# Reshaping a nanobody against an ArsR family regulator

The target is an ArsR family transcriptional regulator from Thermoprotei, or possibly one domain of it: MRATWRSLPLHVVILELVEMKGGSLTDRELYESVRAVYDISYTEMLKALMKLELQGKLKVSTAKEGTLIVELLQNK

The starting nanobody, numbered sequentially rather than by an antibody scheme: QVQLVESGGGLVQAGGSLRLSCAASRRTSSIIQTAWFRQAPGKEREFVAKIYRILGTTTYGDSVKGRFTISRDNAEYLVYLQMDSLKPEDTAVYYCAAGVIILDGNILSFKEYWGQGTQVTVSS

Co-folded model of the target and the binder:
Amino acid sequence: MRATWRSLPLHVVILELVEMKGGSLTDRELYESVRAVYDISYTEMLKALMKLELQGKLKVSTAKEGTLIVELLQNK
Amino acid sequence: QVQLVESGGGLVQAGGSLRLSCAASRRTSSIIQTAWFRQAPGKEREFVAKIYRILGTTTYGDSVKGRFTISRDNAEYLVYLQMDSLKPEDTAVYYCAAGVIILDGNILSFKEYWGQGTQVTVSS
Repeated sequence: MRATWRSLPLHVVILELVEMKGGSLTDRELYESVRAVYDISYTEMLKALMKLELQGKLKVSTAKEGTLIVELLQNK
Repeated sequence: QVQLVESGGGLVQAGGSLRLSCAASRRTSSIIQTAWFRQAPGKEREFVAKIYRILGTTTYGDSVKGRFTISRDNAEYLVYLQMDSLKPEDTAVYYCAAGVIILDGNILSFKEYWGQGTQVTVSS
């Protein structure tokens, strides 16, 4: 296994990308980064975000014109 | 560039314990997972354990489950492998490896980096 040993799950990469962007980014920015690698729909990404929010790892809030702000929660 | 340095190897009697450490250079935000592998003479490199940086989720190879524990320091430069109930079969060079995300514009890629290894010898 080269760069990923077994797998590199979507939810792990989402968290790392949000941190790499300083702890927050928009849903659009996030989707553009993950769509090509994971071959997922926007809805599938939203489901992953909802799971992470329920687990206390992210906060997802609404900004203007329906844009979502995805923020990493601080226990890291 | 990420540089990894293992430490804590040595000689120990069967049934004993050792704690390995993996220190990473200061490229902390891009490391997403850290793992331990081992290679005994004449054998292929074997997966031992890994830990995800943010989630903290751990995974173990079948041969070490229940005996080895991977953990990380809050400073994020250190990952440990606690090895208990050691057996002669655990004798190997132990390597630390880091999985790294690289985001270049919109292009996401993954890389891995390896340490030089530390020898663990378990005598009967």

All structures and outcomes here are computed predictions, and real binding may differ.

## The CDR2 edge and the pocket around target Trp5

The first round pairs Leu55→Val/Lys111→Tyr, and with these installed the nanobody is predicted to be a far inferior binder. In the parent, the best design so far, Leu55 of CDR2 rests against target Leu15 and Lys57, while Lys111 of CDR3 has no lasting partner. The mutant cannot be placed reliably on the target, so there are no new contacts to explain the loss. The parent stays.

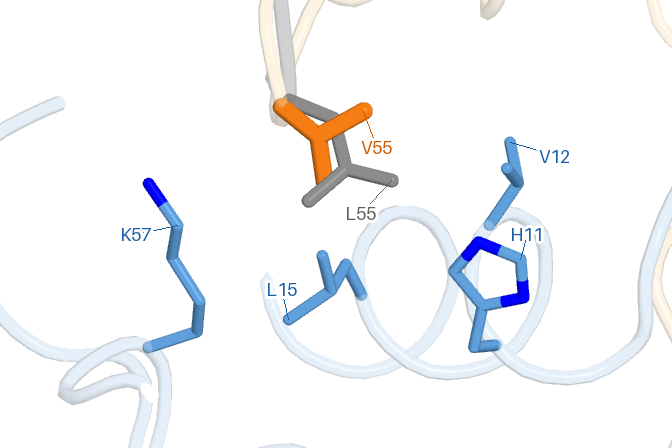
Leu55→Val overlaid on the parent's pose, with the old side chain gray, the new one orange, and target His11, Val12, Leu15 and Lys57 blue. Dashes in these pictures mark polar contacts in a single prediction; the description keeps to bonds found in a majority of the models.

When you put Gly99→Met/Lys111→Ser into CDR3, predicted affinity rises sharply. Gly99 only grazes target Trp5, whereas methionine lies against both Trp5 and Arg6. Position 111 stays out of contact. Nearby, binder Gln33 gains a hydrogen bond to the backbone of target Trp5, and binder Ile32 reaches target Val12 and Val13. Filling space beside the tryptophan ring is a plausible explanation, though the serine may contribute too. This design becomes the parent.

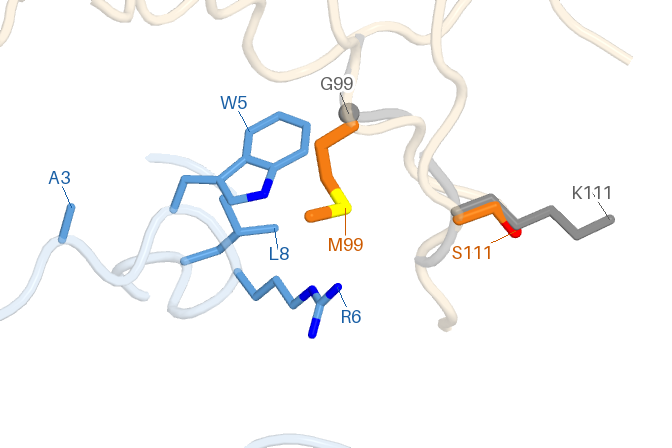
Gly99→Met/Lys111→Ser with target Ala3, Trp5, Arg6 and Leu8.

## Along the helix carrying target Glu16

Under Ile54→Arg/Met99→Tyr, the modelled interface becomes much weaker. Ile54 in CDR2 covers target Leu15, Glu16 and Glu19. Arginine forms a salt bridge with Glu19 and reaches target Leu72, but lets go of Glu16. Tyrosine at 99 keeps target Trp5 while trading Arg6 for Leu8. Either exchange could be costly, and the new charge pair does not rescue the design. Both mutations are dropped.

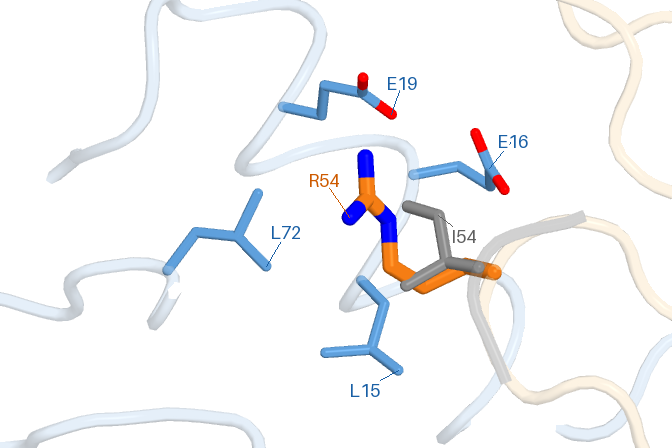
Ile54→Arg with target Leu15, Glu16, Glu19 and Leu72.

With Ile54→Lys/Asn106→Gln installed, the nanobody is expected to be an inferior binder. Lysine behaves like arginine, pairing with target Glu19 and touching Leu72 while leaving Glu16. In CDR3, Asn106 leans on target Glu32, but glutamine only brushes Glu32 and Ser33. The repeated pattern suggests that a compact hydrophobic residue suits position 54 better than a long cation, despite the acidic neighbours. The parent is unchanged.

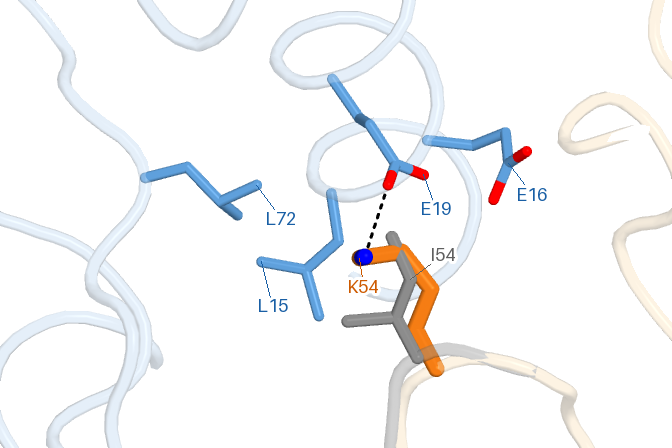
Ile54→Lys beside target Leu15, Glu16, Glu19 and Leu72.

Put Ile31→Lys/Leu55→Trp into the binder, and computed affinity falls. Position 31 in CDR1 only skims target Glu16 with either side chain, so the added charge finds no salt bridge. Tryptophan at 55 keeps target Lys57 but exchanges Leu15 for Asn75. Giving up a hydrophobic partner for a polar one may be the cost. Neither mutation is kept.

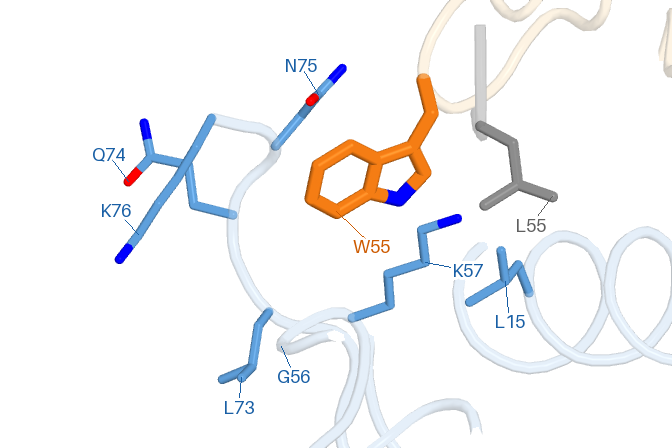
Leu55→Trp among target residues including Leu15, Lys57 and Asn75.

Under Ala98→Met/Ile101→His, both in CDR3, the interface is predicted to weaken greatly. Position 98 hardly meets target Trp5 before or after. Ile101 spans target Glu16, Leu17 and Met20, whereas histidine hydrogen bonds to Glu16 and keeps Met20 but loses Leu17. Binder Ile32 also slips off target Val12 and Val13. A polar bond seems poor compensation for this lost hydrophobic contact, and the parent stays.

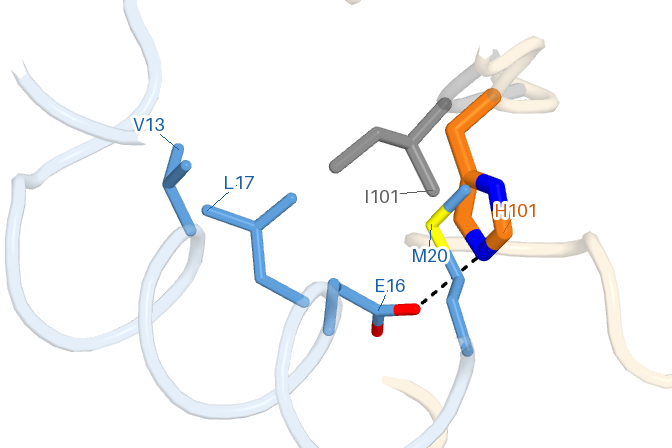
Ile101→His with target Val13, Glu16, Leu17 and Met20.

With Tyr52→Trp/Ile102→Gln in place, the prediction is a far poorer binder. The parent's Tyr52, in CDR2, sits against target Pro9 and Val12, while Ile102 in CDR3 has no consistent partner. The larger ring might not fit at the start of the helix, but the mutant has no dependable binding geometry against which to check that idea. The pair is discarded.

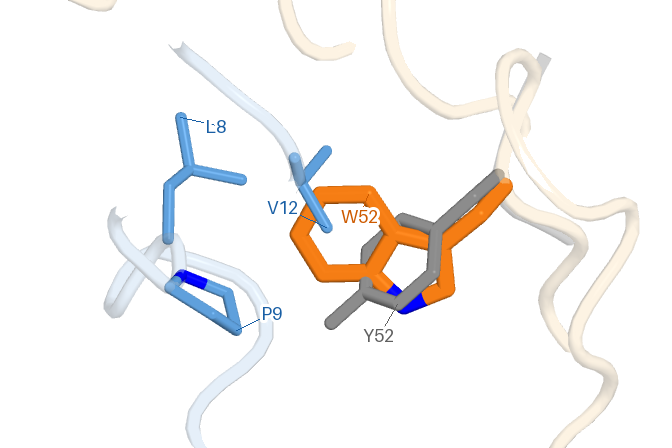
Tyr52→Trp overlaid on the parent's pose, near target Leu8, Pro9 and Val12.

When you put Ile54→Leu/Ile101→Met into the binder, predicted affinity rises. Leucine retains target Leu15, Glu16 and Glu19 and adds a backbone hydrogen bond with Glu16. Methionine covers target Glu16, Leu17 and Met20, just as isoleucine does. Both mutations remove a branch next to the backbone while staying hydrophobic, which may help the loops settle, although binder Ile32 loses target Val12 and Val13. The two go forward together in the new parent.

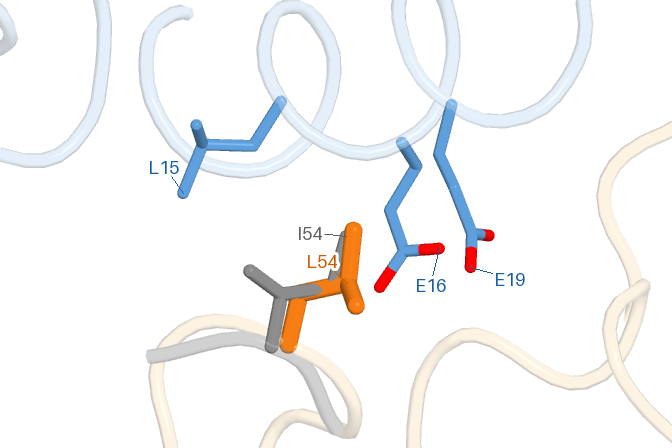
Ile54→Leu against target Leu15, Glu16 and Glu19.

## CDR1, CDR3 and the surface from target Leu8 to Val37

Under Ile32→Val/Phe110→Leu, the computed interface becomes weaker. Valine in CDR1 preserves isoleucine's contacts with target Leu8 and Glu16. In CDR3, Phe110 bridges target Leu8 and Val13, but leucine reaches only Leu8. Binder Leu54 also loses its backbone hydrogen bond. Reduced coverage of the hydrophobic patch is a reasonable suspect, and the parent is retained.

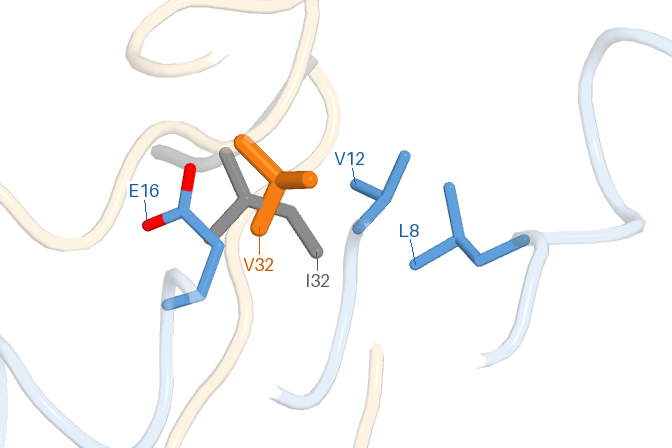
Ile32→Val with target Leu8, Val12 and Glu16.

With Ile32→Val/Leu108→Pro installed, the nanobody is predicted to be a roughly equivalent binder. Valine again holds target Leu8 and Glu16. Proline in CDR3 keeps target Val37 and swaps Leu17 for Ser33, while binder Asn106 gains a hydrogen bond to target Lys21. The parent stays, but the result points toward Phe110→Leu as the previous round's problem, unless proline is masking a cost of valine.

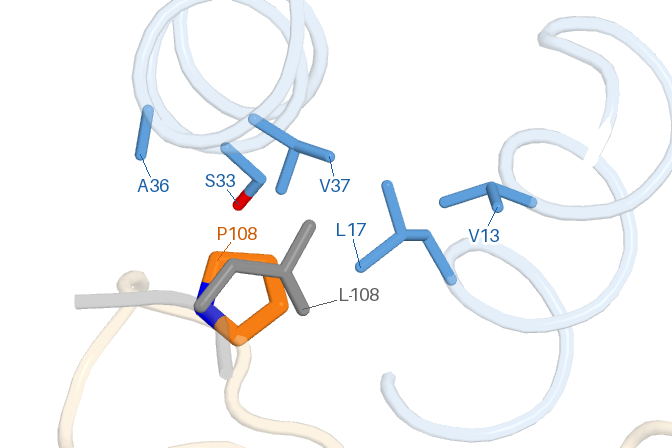
Leu108→Pro with target Val13, Leu17, Ser33, Ala36 and Val37.

Introduce Gln33→Pro/Leu54→Ile, and expected affinity falls steeply. The parent's Gln33, in CDR1, lies against target Trp5 and hydrogen bonds to its backbone, while Leu54 holds the helix around target Glu16. No trustworthy arrangement emerges for the mutant. Isoleucine at 54 is compatible with earlier parents, so suspicion falls on proline, which cannot donate a hydrogen bond and restricts the backbone. Neither is adopted.

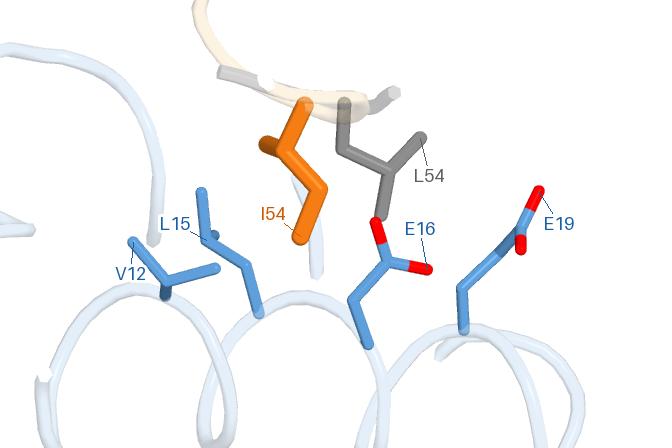
Leu54→Ile overlaid on the parent's pose, with target Val12, Leu15, Glu16 and Glu19.

Under Asn106→Gly/Leu108→Pro, the modelled interface becomes neither clearly stronger nor weaker. Asn106 only brushes target Glu32 and Ser33 in this parent, and glycine makes a backbone hydrogen bond with Ser33. Proline keeps target Val37 but gives up Leu17. Binder Ile107 and Phe110 pick up target Ala36 and Val37 respectively, while binder Leu54 loses its hydrogen bond. Gains and losses appear to cancel, and the parent remains.

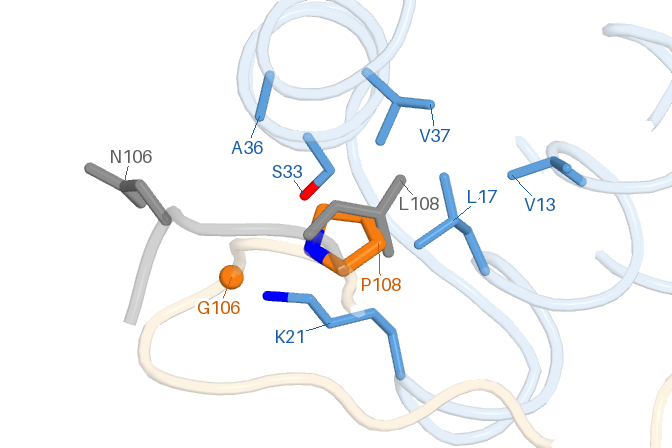
Asn106→Gly/Leu108→Pro near target Leu17, Lys21, Ser33, Ala36 and Val37.

With Asn106→Gly/Ser111→Gly installed, the binder is expected to perform about as well as its parent. This time Gly106 finds no stable partner in place of asparagine's faint contacts, and position 111 remains unengaged. These CDR3 side chains seem to contribute little directly, so removing them changes little. The mutations are not carried forward.

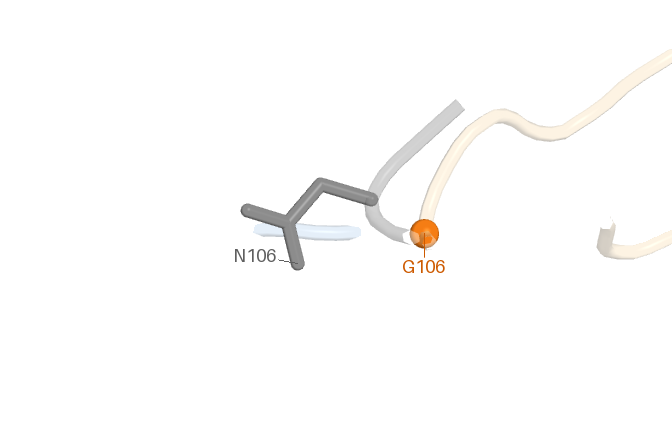
Asn106→Gly, with no target residue close enough to draw.

## Around target Trp5, Leu8 and the adjoining helix

When you put Ile32→Asn/Gln33→Ser into CDR1, predicted affinity drops sharply. Asparagine hydrogen bonds to target Glu16 but gives up isoleucine's snug fit against Leu8 and Glu16. Serine only grazes target Trp5 and Leu8, and seems too short to make glutamine's bond to the Trp5 backbone. Both positions lose something, so the blame cannot be divided. The parent stays.

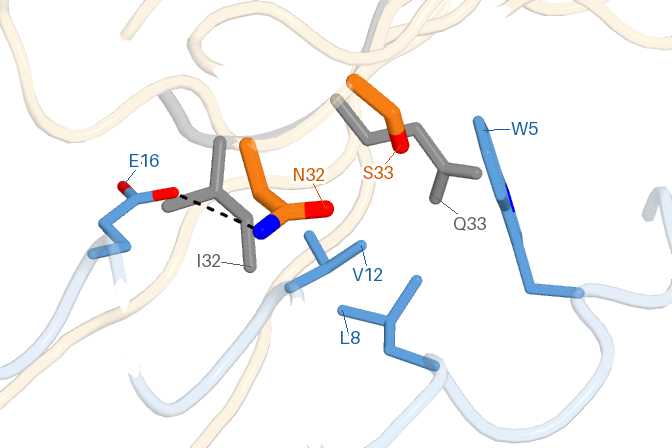
Ile32→Asn/Gln33→Ser with target Trp5, Leu8, Val12 and Glu16.

Under Ala98→Val/Met101→Trp, the interface is computed to become weaker. Valine, like alanine, scarcely reaches target Trp5. Tryptophan echoes the earlier histidine at 101, bonding to target Glu16 and keeping Met20 while losing Leu17. This suggests that rigid rings fit here less well than aliphatic chains, although both rings arrive alongside a mutation at 98. The pair is set aside.

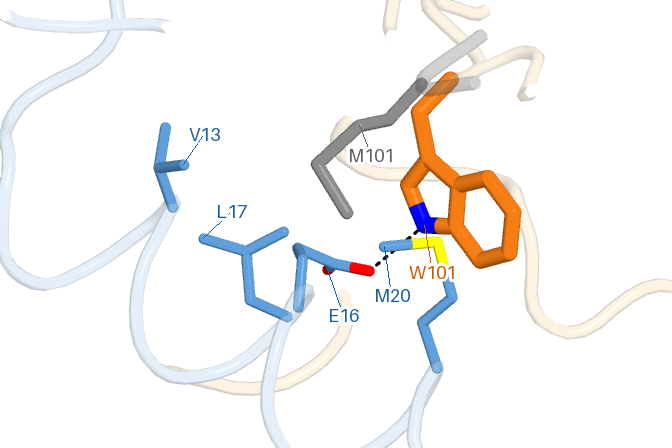
Met101→Trp beside target Val13, Glu16, Leu17 and Met20.

With Tyr52→Gly/Phe110→Leu installed, the nanobody is predicted to be a much poorer binder. Glycine abandons tyrosine's contacts with target Pro9 and Val12, and leucine again holds target Leu8 without Val13. Further away, binder Gln33 loses its bond to target Trp5, and binder Met99 leaves target Arg6. Removing both rings apparently loosens the neighbouring pocket too. Neither mutation is kept.

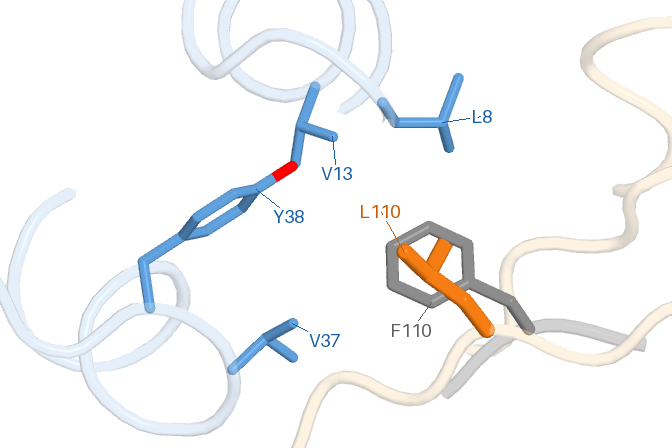
Phe110→Leu with target Leu8, Val13, Val37 and Tyr38.

Put Ile32→Asn/Phe110→Leu into the binder, and modelled affinity falls a long way. Asparagine keeps target Leu8 and Glu16 and adds a hydrogen bond to the latter. Leucine keeps target Leu8 and trades Val13 for Val37. The contacts alone do not explain so large a loss, though burying a polar amide beside Leu8 may carry a penalty. The parent stands.

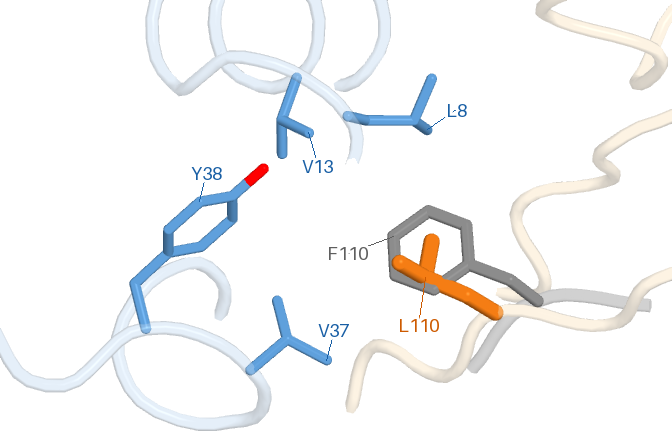
Phe110→Leu shown near target Leu8, Val13, Val37 and Tyr38.

## The whole interface

The best design carries Ile54→Leu/Gly99→Met/Ile101→Met/Lys111→Ser. It is predicted to bind far better than the starting nanobody, with moderate confidence in the modelled interface.

Its sequence is: QVQLVESGGGLVQAGGSLRLSCAASRRTSSIIQTAWFRQAPGKEREFVAKIYRLLGTTTYGDSVKGRFTISRDNAEYLVYLQMDSLKPEDTAVYYCAAMVMILDGNILSFSEYWGQGTQVTVSS

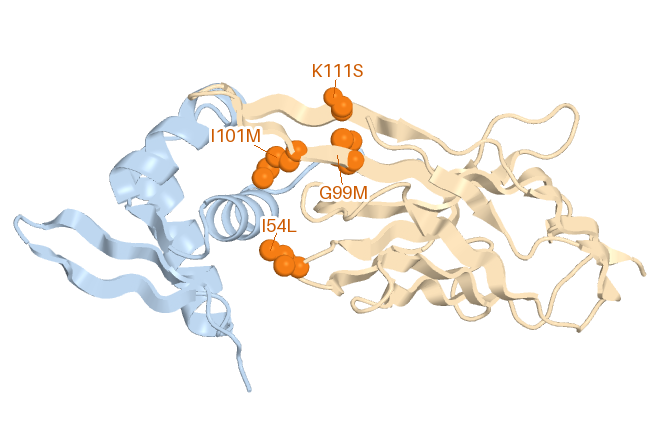
The final complex, with the target pale blue, the binder pale orange and the side chains that differ from the start as orange spheres.

The predictions favor a binder that encloses target Trp5 and lays hydrophobic side chains along the following helix. Around the tryptophan, that means methionine at binder position 99 and a glutamine at 33 that can reach the target backbone, supported by framework Phe37 and Trp114. Along the helix, it means leucines at 54 and 55 and a flexible methionine at 101 that reaches target Leu17, while binder Arg53 supplies the charge for target Glu16 and Glu19. The target patch of Leu8, Pro9, Val12 and Val13 is best served by binder Tyr52, Phe110 and an aliphatic residue at 32.

Binder positions 106 and 108 look more forgiving, and 111 accepts serine or glycine. Because the mutations come in pairs, these individual preferences remain inferences. The predictions disfavor designs with long cations at 54, rings at 101, asparagine at 32, proline or serine at 33, or the tested size changes at 52, 55 and 110. Above all, they argue against giving up a close hydrophobic fit to gain a hydrogen bond or salt bridge.